# Side-chain preferences of a minibinder against a Bradyrhizobium OmpR/PhoB-type domain

The target is an OmpR/PhoB-type domain-containing protein from Bradyrhizobium, and the sequence shown may be one domain of it. Its site spans strands, loops and helices, and faces a 74-residue binder with two helices.

Target sequence: MQINELLHASMPPRQDVLGQILDMPRTQEAEVVTFGPYCLIPGRRLLLEGQDHVELGGRAFDILVLLVKRSGEVVALREILEHVWQDLMVSESNIRVQVCELRRALAPKCQRSIVTVPMRGYVFVAPVQRLTSRQLNGYPVPT

Starting binder: SKEILEEFREAARQYQRMLEALNRRRLEALRRARRGEGLEEAEEAVEDFNRAAENRARFLRTYREFEEEWLRQQ

Structure prediction before any mutation:
Amino acid sequence: MQINELLHASMPPRQDVLGQILDMPRTQEAEVVTFGPYCLIPGRRLLLEGQDHVELGGRAFDILVLLVKRSGEVVALREILEHVWQDLMVSESNIRVQVCELRRALAPKCQRSIVTVPMRGYVFVAPVQRLTSRQLNGYPVPT
Amino acid sequence: SKEILEEFREAARQYQRMLEALNRRRLEALRRARRGEGLEEAEEAVEDFNRAAENRARFLRTYREFEEEWLRQQ
């Protein structure tokens, strides 16, 4: 893994490349992201700590994916219900139960990475970094 | 709420350190791409930097909202 980061040595670009890329949408089909000791692979529904699988219920996993995707942004309770419990009539208290499970699963290193914002919702505050395709080839996936 | 401000401030500092590392990678990737080497690697490096910068901007915006609310309560 560390060697792959070194091998990502740069290529000279044009001066306006940054501006062009800022305006382009990006497709997220097999994105892998890291925060703290964790690796989140939404497309495979996996959360890893090092090489170990971290067990989460399906709803808790979906909440984690949503919060990480919108890291640094407060996600309102209604938005969470719409994305995770779409078409179901459930109360906002179900979110609290799932966030409790999430915090327990991320303890002790990242249990505070999900912050409750009273009267607004939840926000993910740990730094998130995307793994490149080369880093993914070196990353073990448990079976 | 004071604990919330501290969490956001710490996260913003951590993102700043990440941005510095990603910027070094971005600049090197851009330098190599100018020589015709690995345009895809340069695009990835720029995207990673931009994503981290956008995330930090969201953290800072949220921090200022909480800071303003906290000040109104003083």
């Amino acid at each position: 893994m560390q060697i792959n980061e070194l091998l990502h040595a740069s290529m000279p670009p044009r001066q306006d490349v940054l501006g062009q890329i800022l305006d382009m949408p990006r497709t997220q089909e097999a994105e892998v992201v890291t925060f703290g000791p964790y690796c989140l692979i939404p497309g495979r529904r996996l959360l890893l700590e090092g090489q170990d699988h971290v067990e989460l219920g399906g709803r808790a996993f979906d909440i984690l994916v949503l919060l990480v995707k919108r890291s640094g942004e407060v996600v309102a309770l209604r938005e969470i219900l719409e994305h995770v419990w779409q078409d179901l009539m459930v109360s906002e208290s179900n979110i609290r139960v799932q966030v409790c499970e999430l915090r327990r699963a991320l303890a002790p290193k990242c249990q505070r990475s999900i912050v409750t914002v009273p009267m607004r919702g939840y926000v993910f505050v740990a730094p998130v970094q995307r793994l490149t395709s080369r880093q993914l080839n070196g990353y073990p996936v448990p079976t | 709420s004071k604990e919330i401000l501290e969490e956001f401030r710490e996260a913003a500092r951590q993102y700043q350190r990440m941005l510095e590392a990603l910027n070094r990678r971005r600049l090197e990737a851009l330098r190599r791409a100018r020589r015709g080497e690995g345009l895809e690697e340069a695009e990835e490096a720029v995207e990673d930097f931009n994503r981290a910068a956008e995330n930090r901007a969201r953290f800072l915006r949220t921090y200022r909202e909480f800071e303003e609310e906290w000040l109104r309560q003083q």

All structures and outcomes here come from computation, with no affinity measured. Each round mutates the incumbent, the best design so far. Residues belong to the binder unless identified as the target's.

## Helix 2 and the outer contacts

Round 1 makes p.Glu43Arg/p.Glu44Asp. Glu43 has no stable partner, while Glu44 touches target Thr132, hydrogen-bonds to target Ser133 and forms a salt bridge with target Arg134. The variant is predicted to bind better and becomes the incumbent. In a shifted pose, Asp44 keeps the bridge and Arg43 lies against target Ile21, Met24 and Arg26. Leu39 and Ala42 join that patch, and the added packing may outweigh repulsion between the arginines.

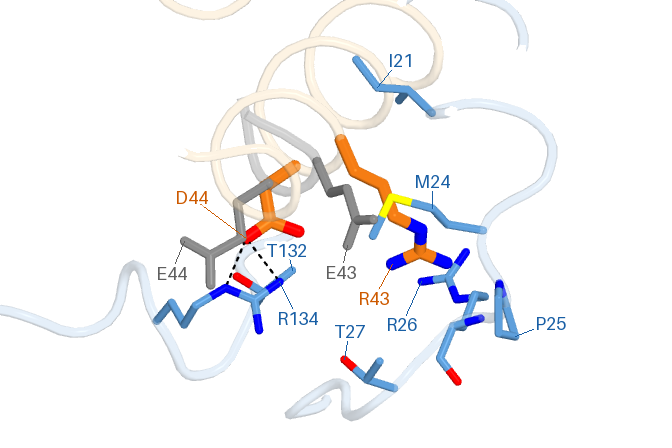
p.Glu43Arg/p.Glu44Asp near target Ile21, Met24 and Arg134, with old side chains gray, new ones orange and target residues blue. Throughout, dashed lines are the polar contacts of just the one model drawn; some don't hold up in repeat predictions, and the text doesn't count them.

Round 2 applies p.Arg43Glu to the side chain resting on target Ile21, Met24 and Arg26. Predicted binding is weaker. The pose moves, Glu43 finds no partner, and Leu39 and Ala42 leave the patch. Because Asp44 is unchanged, this isolates a contribution from Arg43.

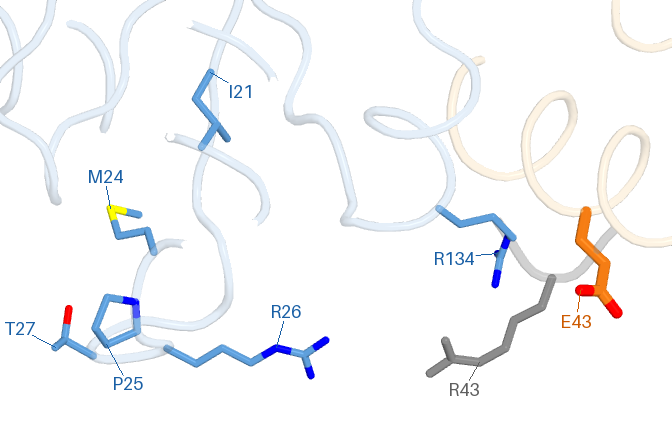
p.Arg43Glu beside target Ile21, Met24 and Arg26.

In round 3, p.Phe66Met replaces a ring touching target Val74 and Val117. The variant is predicted to bind about as well, and Phe66 stays. Methionine still reaches target Val117, which may be enough here.

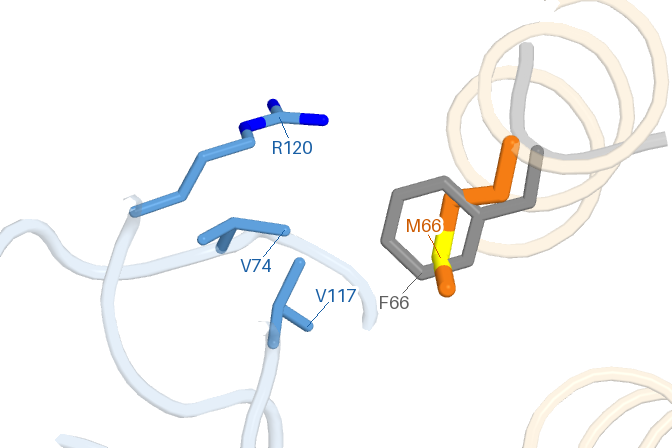
p.Phe66Met with target Val74, Val117 and Arg120.

Round 4 combines p.Ile4Asn/p.Met18Ser/p.Ala33Met, at residues that respectively touch target Val115, Pro127 and, marginally, Val17. The combination is predicted to bind worse. Ser18 keeps its partner and Met33 reaches target Ile21, but the pose shifts, Asn4 leaves target Val115 and Glu7 loses its contacts. Reduced hydrophobic packing is plausible, though no mutation can be singled out.

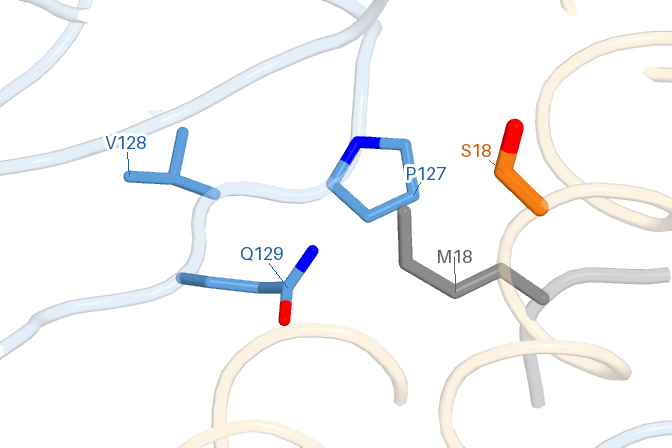
p.Met18Ser beside target Pro127, Val128 and Gln129.

Round 5 changes only the residue on target Val115, through p.Ile4Leu. This isomer is predicted to bind more weakly. Leucine touches the same valine, so the contacts do not explain the difference.

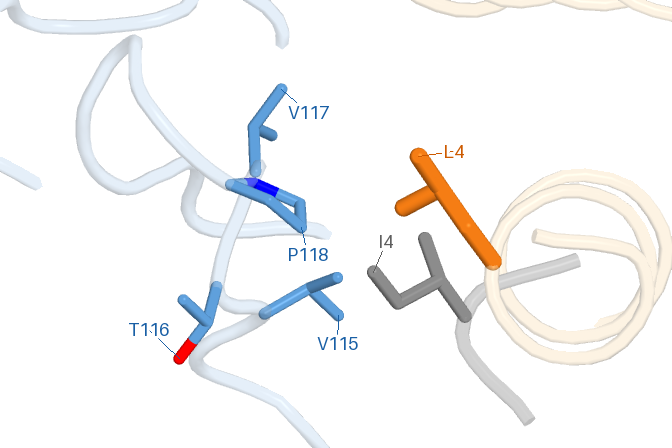
p.Ile4Leu near target Val115 and Pro118.

## Around target Ile21, Met24 and Arg134

Round 6 introduces p.Asp48His where aspartate hydrogen-bonds to target Gln135. The variant is predicted to bind worse. Histidine keeps that bond and adds target Gln129, but Ala42 parts from target Ile21 and Arg51 from target Arg130. Fitting a rigid ring may disturb packing elsewhere.

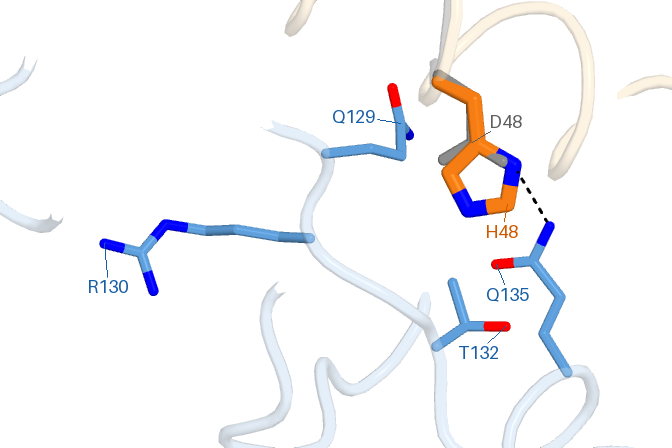
p.Asp48His among target Gln129, Arg130 and Gln135.

With p.Arg43Ile, round 7 revisits the contact with target Ile21, Met24 and Arg26. Weaker binding is predicted. The binder shifts and Ile43 makes no lasting contact, suggesting that a short, branched hydrophobic side chain lacks the reach or polarity this position needs.

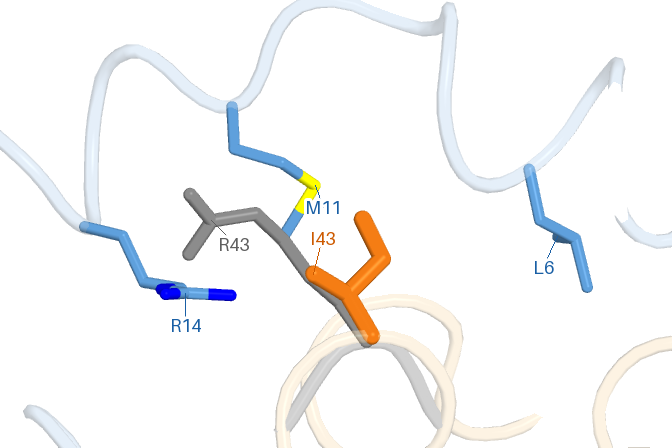
p.Arg43Ile, with the old binder laid onto the new pose and target Leu6, Met11 and Arg14 drawn.

Round 8 makes p.Arg25Asp/p.Asp44Ala/p.Glu47Ala. Arg25 grazes target Gln129 and Gln135, while Asp44 and Glu47 form salt bridges with target Arg134 and Arg26, respectively. The design is predicted to bind more weakly. None of the replacements holds a contact, and Glu40 also loses target Arg134. Lost charge pairing is a likely cause, although the mutations are not separated.

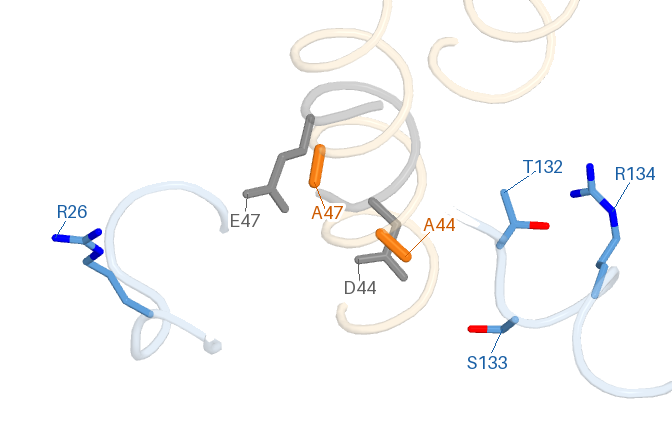
p.Asp44Ala/p.Glu47Ala near target Arg26 and Arg134.

In round 9, p.Ala33Gly/p.Ala42Arg alters alanines that brush target Val17 and rest on target Ile21, respectively. The pair is predicted to bind worse. Neither new residue engages, and in the altered pose Leu39 and Arg43 lose their hydrophobic partners. Arginine may be too bulky, or glycine may loosen helix 1.

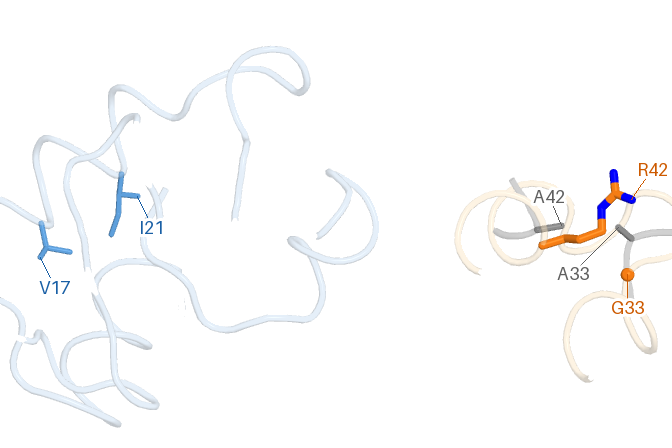
p.Ala33Gly/p.Ala42Arg with target Val17 and Ile21.

Round 10 tests p.Leu39Glu at a leucine lying against target Met24. Predicted binding weakens. Glu39 makes no stable contact and Ala42 leaves target Ile21, probably because a carboxylate suits this nonpolar patch poorly.

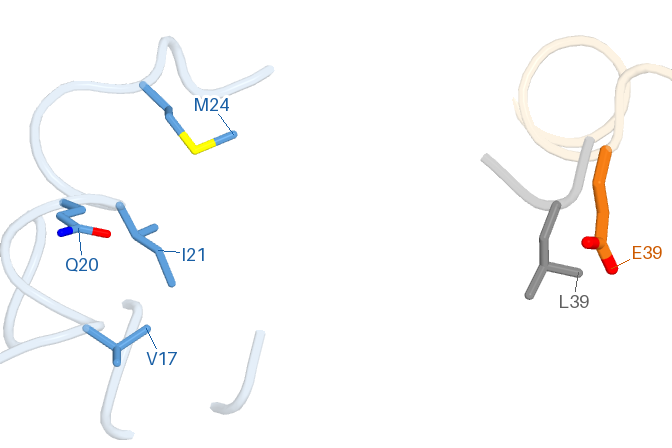
p.Leu39Glu near target Ile21 and Met24.

## The helix 1 face

Round 11 introduces p.Phe8Glu/p.Ala11Leu. Phe8 covers target Val123 and Val125, and Ala11 also touches the latter. The variant is predicted to bind worse. Leu11 reaches target Val115 and Val123 in a changed pose, but Glu8 is unengaged and Glu7 loses its salt bridge. The leucine apparently cannot replace the aromatic ring, and may itself displace the helix.

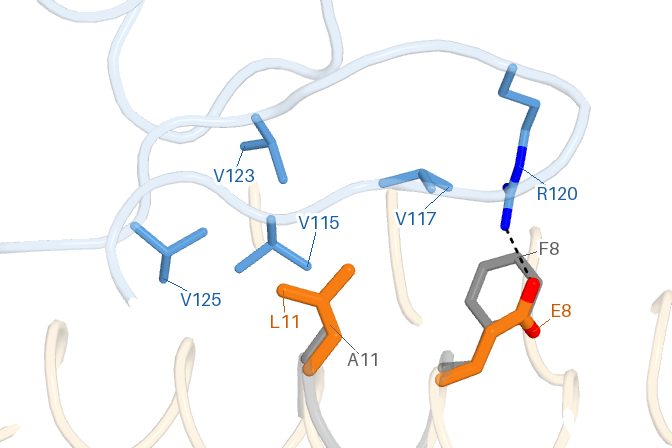
p.Phe8Glu/p.Ala11Leu near target Val115, Val123 and Val125, with the old binder laid onto the new pose.

Round 12 applies p.Arg25Tyr to a residue that only skims target Gln129 and Gln135. The result is predicted to bind far worse. No reliable pose emerges, and the faint original contacts do not account for so large an effect.

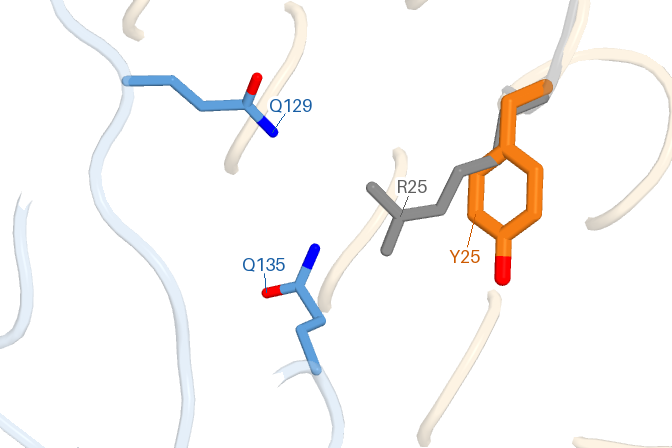
p.Arg25Tyr laid onto the earlier design's pose, beside target Gln129 and Gln135.

Round 13 combines p.Ala11Arg/p.Tyr15Gln/p.Asp48Gln, at residues contacting target Val125, Pro127 and Gln135, respectively. Much weaker binding is predicted, and the binder cannot be placed with confidence. A large, charged residue facing target Val125 could be responsible, but the individual effects are unresolved.

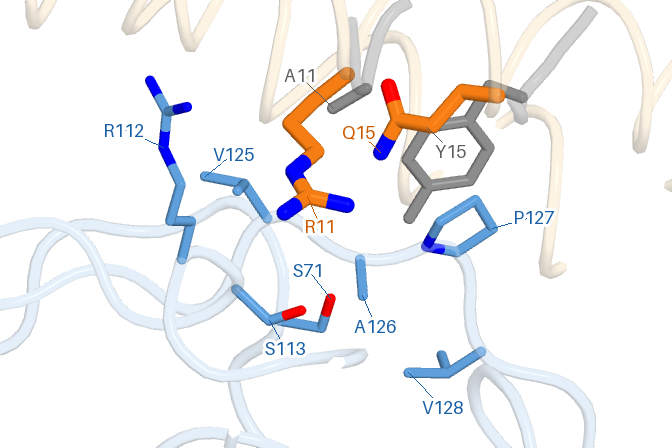
p.Ala11Arg/p.Tyr15Gln near target Val125 and Pro127.

In round 14, p.Gln14Phe changes a neighbor of target Pro127. The variant is predicted to bind more weakly. Phenylalanine keeps that contact without adding another, while Ala42 loses target Ile21 and Glu47 exchanges target Arg26 for Thr27. The local contacts offer no clear explanation.

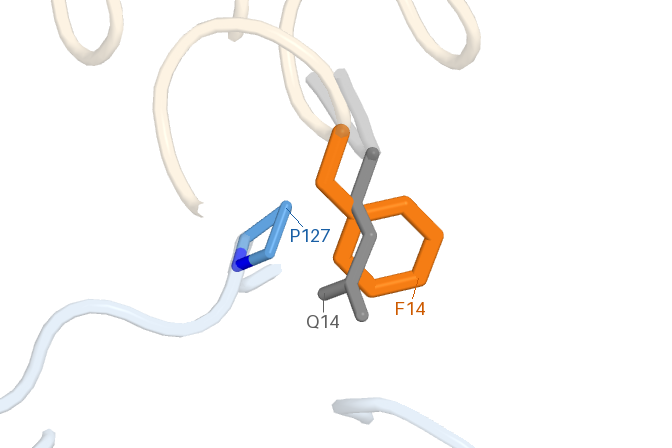
p.Gln14Phe beside target Pro127.

Round 15 makes p.Glu7Ile, where glutamate lies against target Arg112 and Val115 and pairs with the arginine's charge. This design is predicted to bind more tightly and replaces the round 1 incumbent. Ile7 touches both residues without the salt bridge, and Val46 gains target Ile21. Nonpolar packing seems more valuable here than the ion pair.

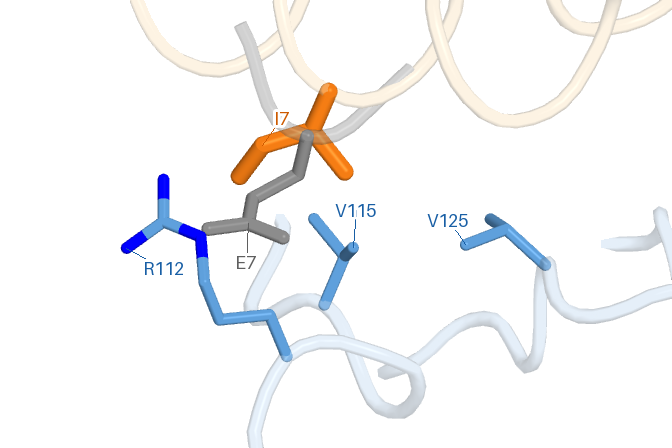
p.Glu7Ile with target Arg112, Val115 and Val125.

## Contacts along the target's loops

Round 16 tests p.Leu27Phe/p.Thr62Leu. Leu27 has no regular partner, and Thr62 hydrogen-bonds to the backbone of target Gly72. Predicted binding is about the same, so neither mutation is kept. Phe27 remains unengaged, while Leu62 meets target Val74 and Val123 and Phe8 loses the latter. The gains and losses may cancel.

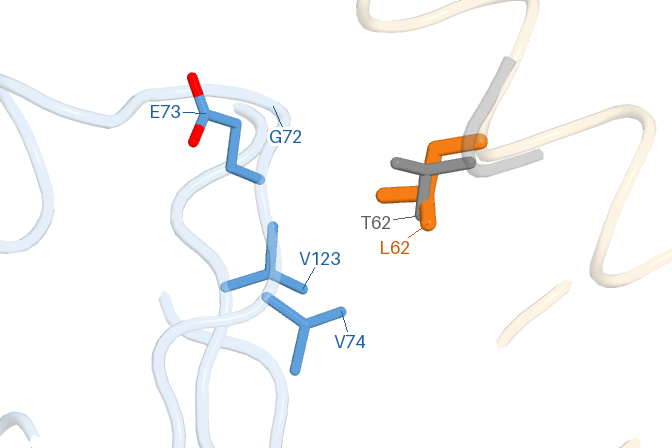
p.Thr62Leu near target Gly72, Val74 and Val123.

Round 17 applies p.Arg43Gln to an arginine that now touches target Ile21 and Met24 and bonds to the backbone of target Pro25. The variant is predicted to bind similarly, and Arg43 stays. Glutamine keeps the packing and hydrogen-bonds to the backbone of target Ile21 and Met24. A flexible hydrogen-bond donor thus appears sufficient, even without positive charge.

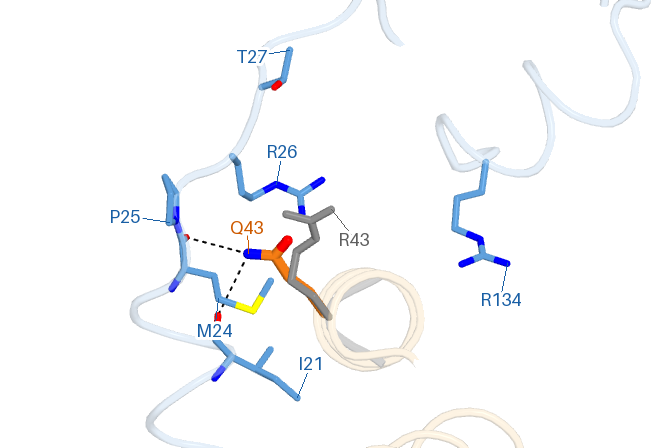
p.Arg43Gln beside target Ile21, Met24 and Pro25.

In round 18, p.Asp48Gln alone replaces an aspartate that now just grazes target Arg130. The design is predicted to bind better and is carried forward. Gln48 lies against target Gln129 and Thr132, and hydrogen-bonds to target Gln135 and the backbone of target Arg130. Glu41 takes over from Asp44 at target Arg134. The longer, neutral amide probably fits this loop better, which suggests that round 13 suffers from its other mutations.

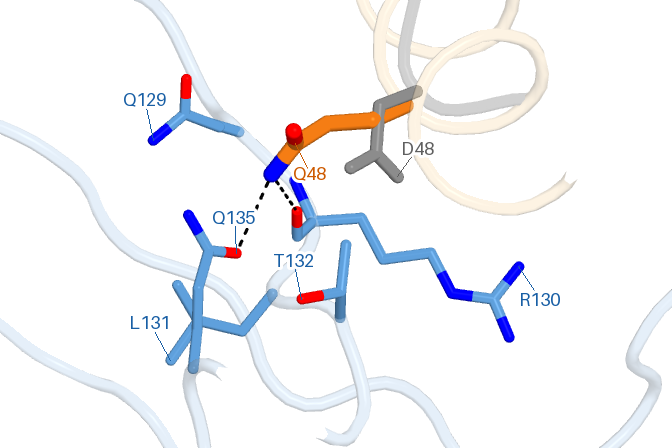
p.Asp48Gln among target Gln129, Arg130, Thr132 and Gln135.

Round 19 combines p.Tyr15His/p.Arg51Glu/p.Asn55Gln. Tyr15 rests on target Pro127, Arg51 sits near the like charges of target Arg26 and Arg130, and Asn55 scarcely reaches target Ser71 and Val128. Predicted to bind more tightly, the variant becomes the incumbent. His15 keeps the proline contact and bonds to the backbone of target Val125, while Glu51 and Glu47 form salt bridges with target Arg130. Gln55 meets target Pro127 and Val128, bonding to the valine's backbone. Charge matching and backbone bonds may both help, but their shares are unknown.

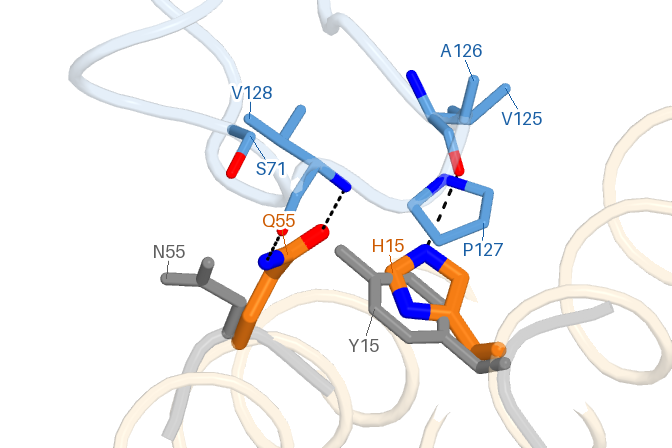
p.Tyr15His/p.Asn55Gln near target Val125, Pro127 and Val128.

## The whole interface

The best design carries p.Glu7Ile/p.Tyr15His/p.Glu43Arg/p.Glu44Asp/p.Asp48Gln/p.Arg51Glu/p.Asn55Gln. It is predicted to bind far better than the start, with a confidently modelled interface.

Final binder: SKEILEIFREAARQHQRMLEALNRRRLEALRRARRGEGLEEARDAVEQFNEAAEQRARFLRTYREFEEEWLRQQ

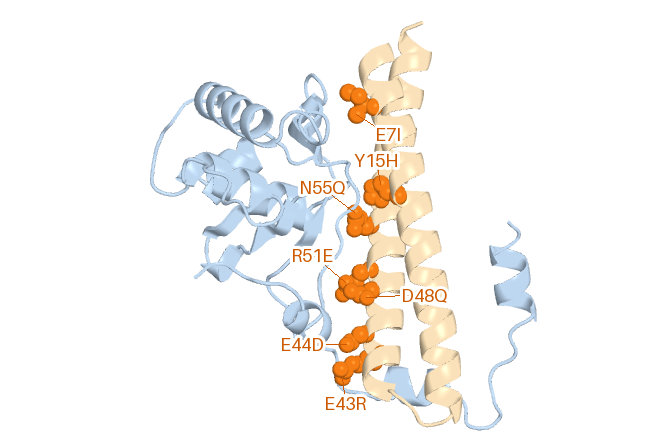
The final complex, with the target pale blue, the binder pale orange and side chains that differ from the start as orange spheres.

The predictions favor nonpolar residues over target Val115, Val123, Val125 and the adjacent Arg112, supplied by Ile4, Ile7, Phe8 and Ala11. At target Ile21 and Met24, they favor Leu39, a small Ala42 and a long hydrogen-bond donor, arginine or glutamine, at binder position 43. From target Val125 to Gln135, the preference is for hydrogen bonds from Gln48 and acidic residues facing target Arg130 and Arg134, with His15, Glu51 and Gln55 supported as a group. Binder position 66 accepts phenylalanine or methionine.

Individually, the predictions disfavor Leu4, Phe14, Glu39, Glu43, Ile43, His48 and especially Tyr25 in the binder. Combined mutations also argue, less directly, against charges at binder positions 8, 11 and 42, and against removing the acids at 44 and 47.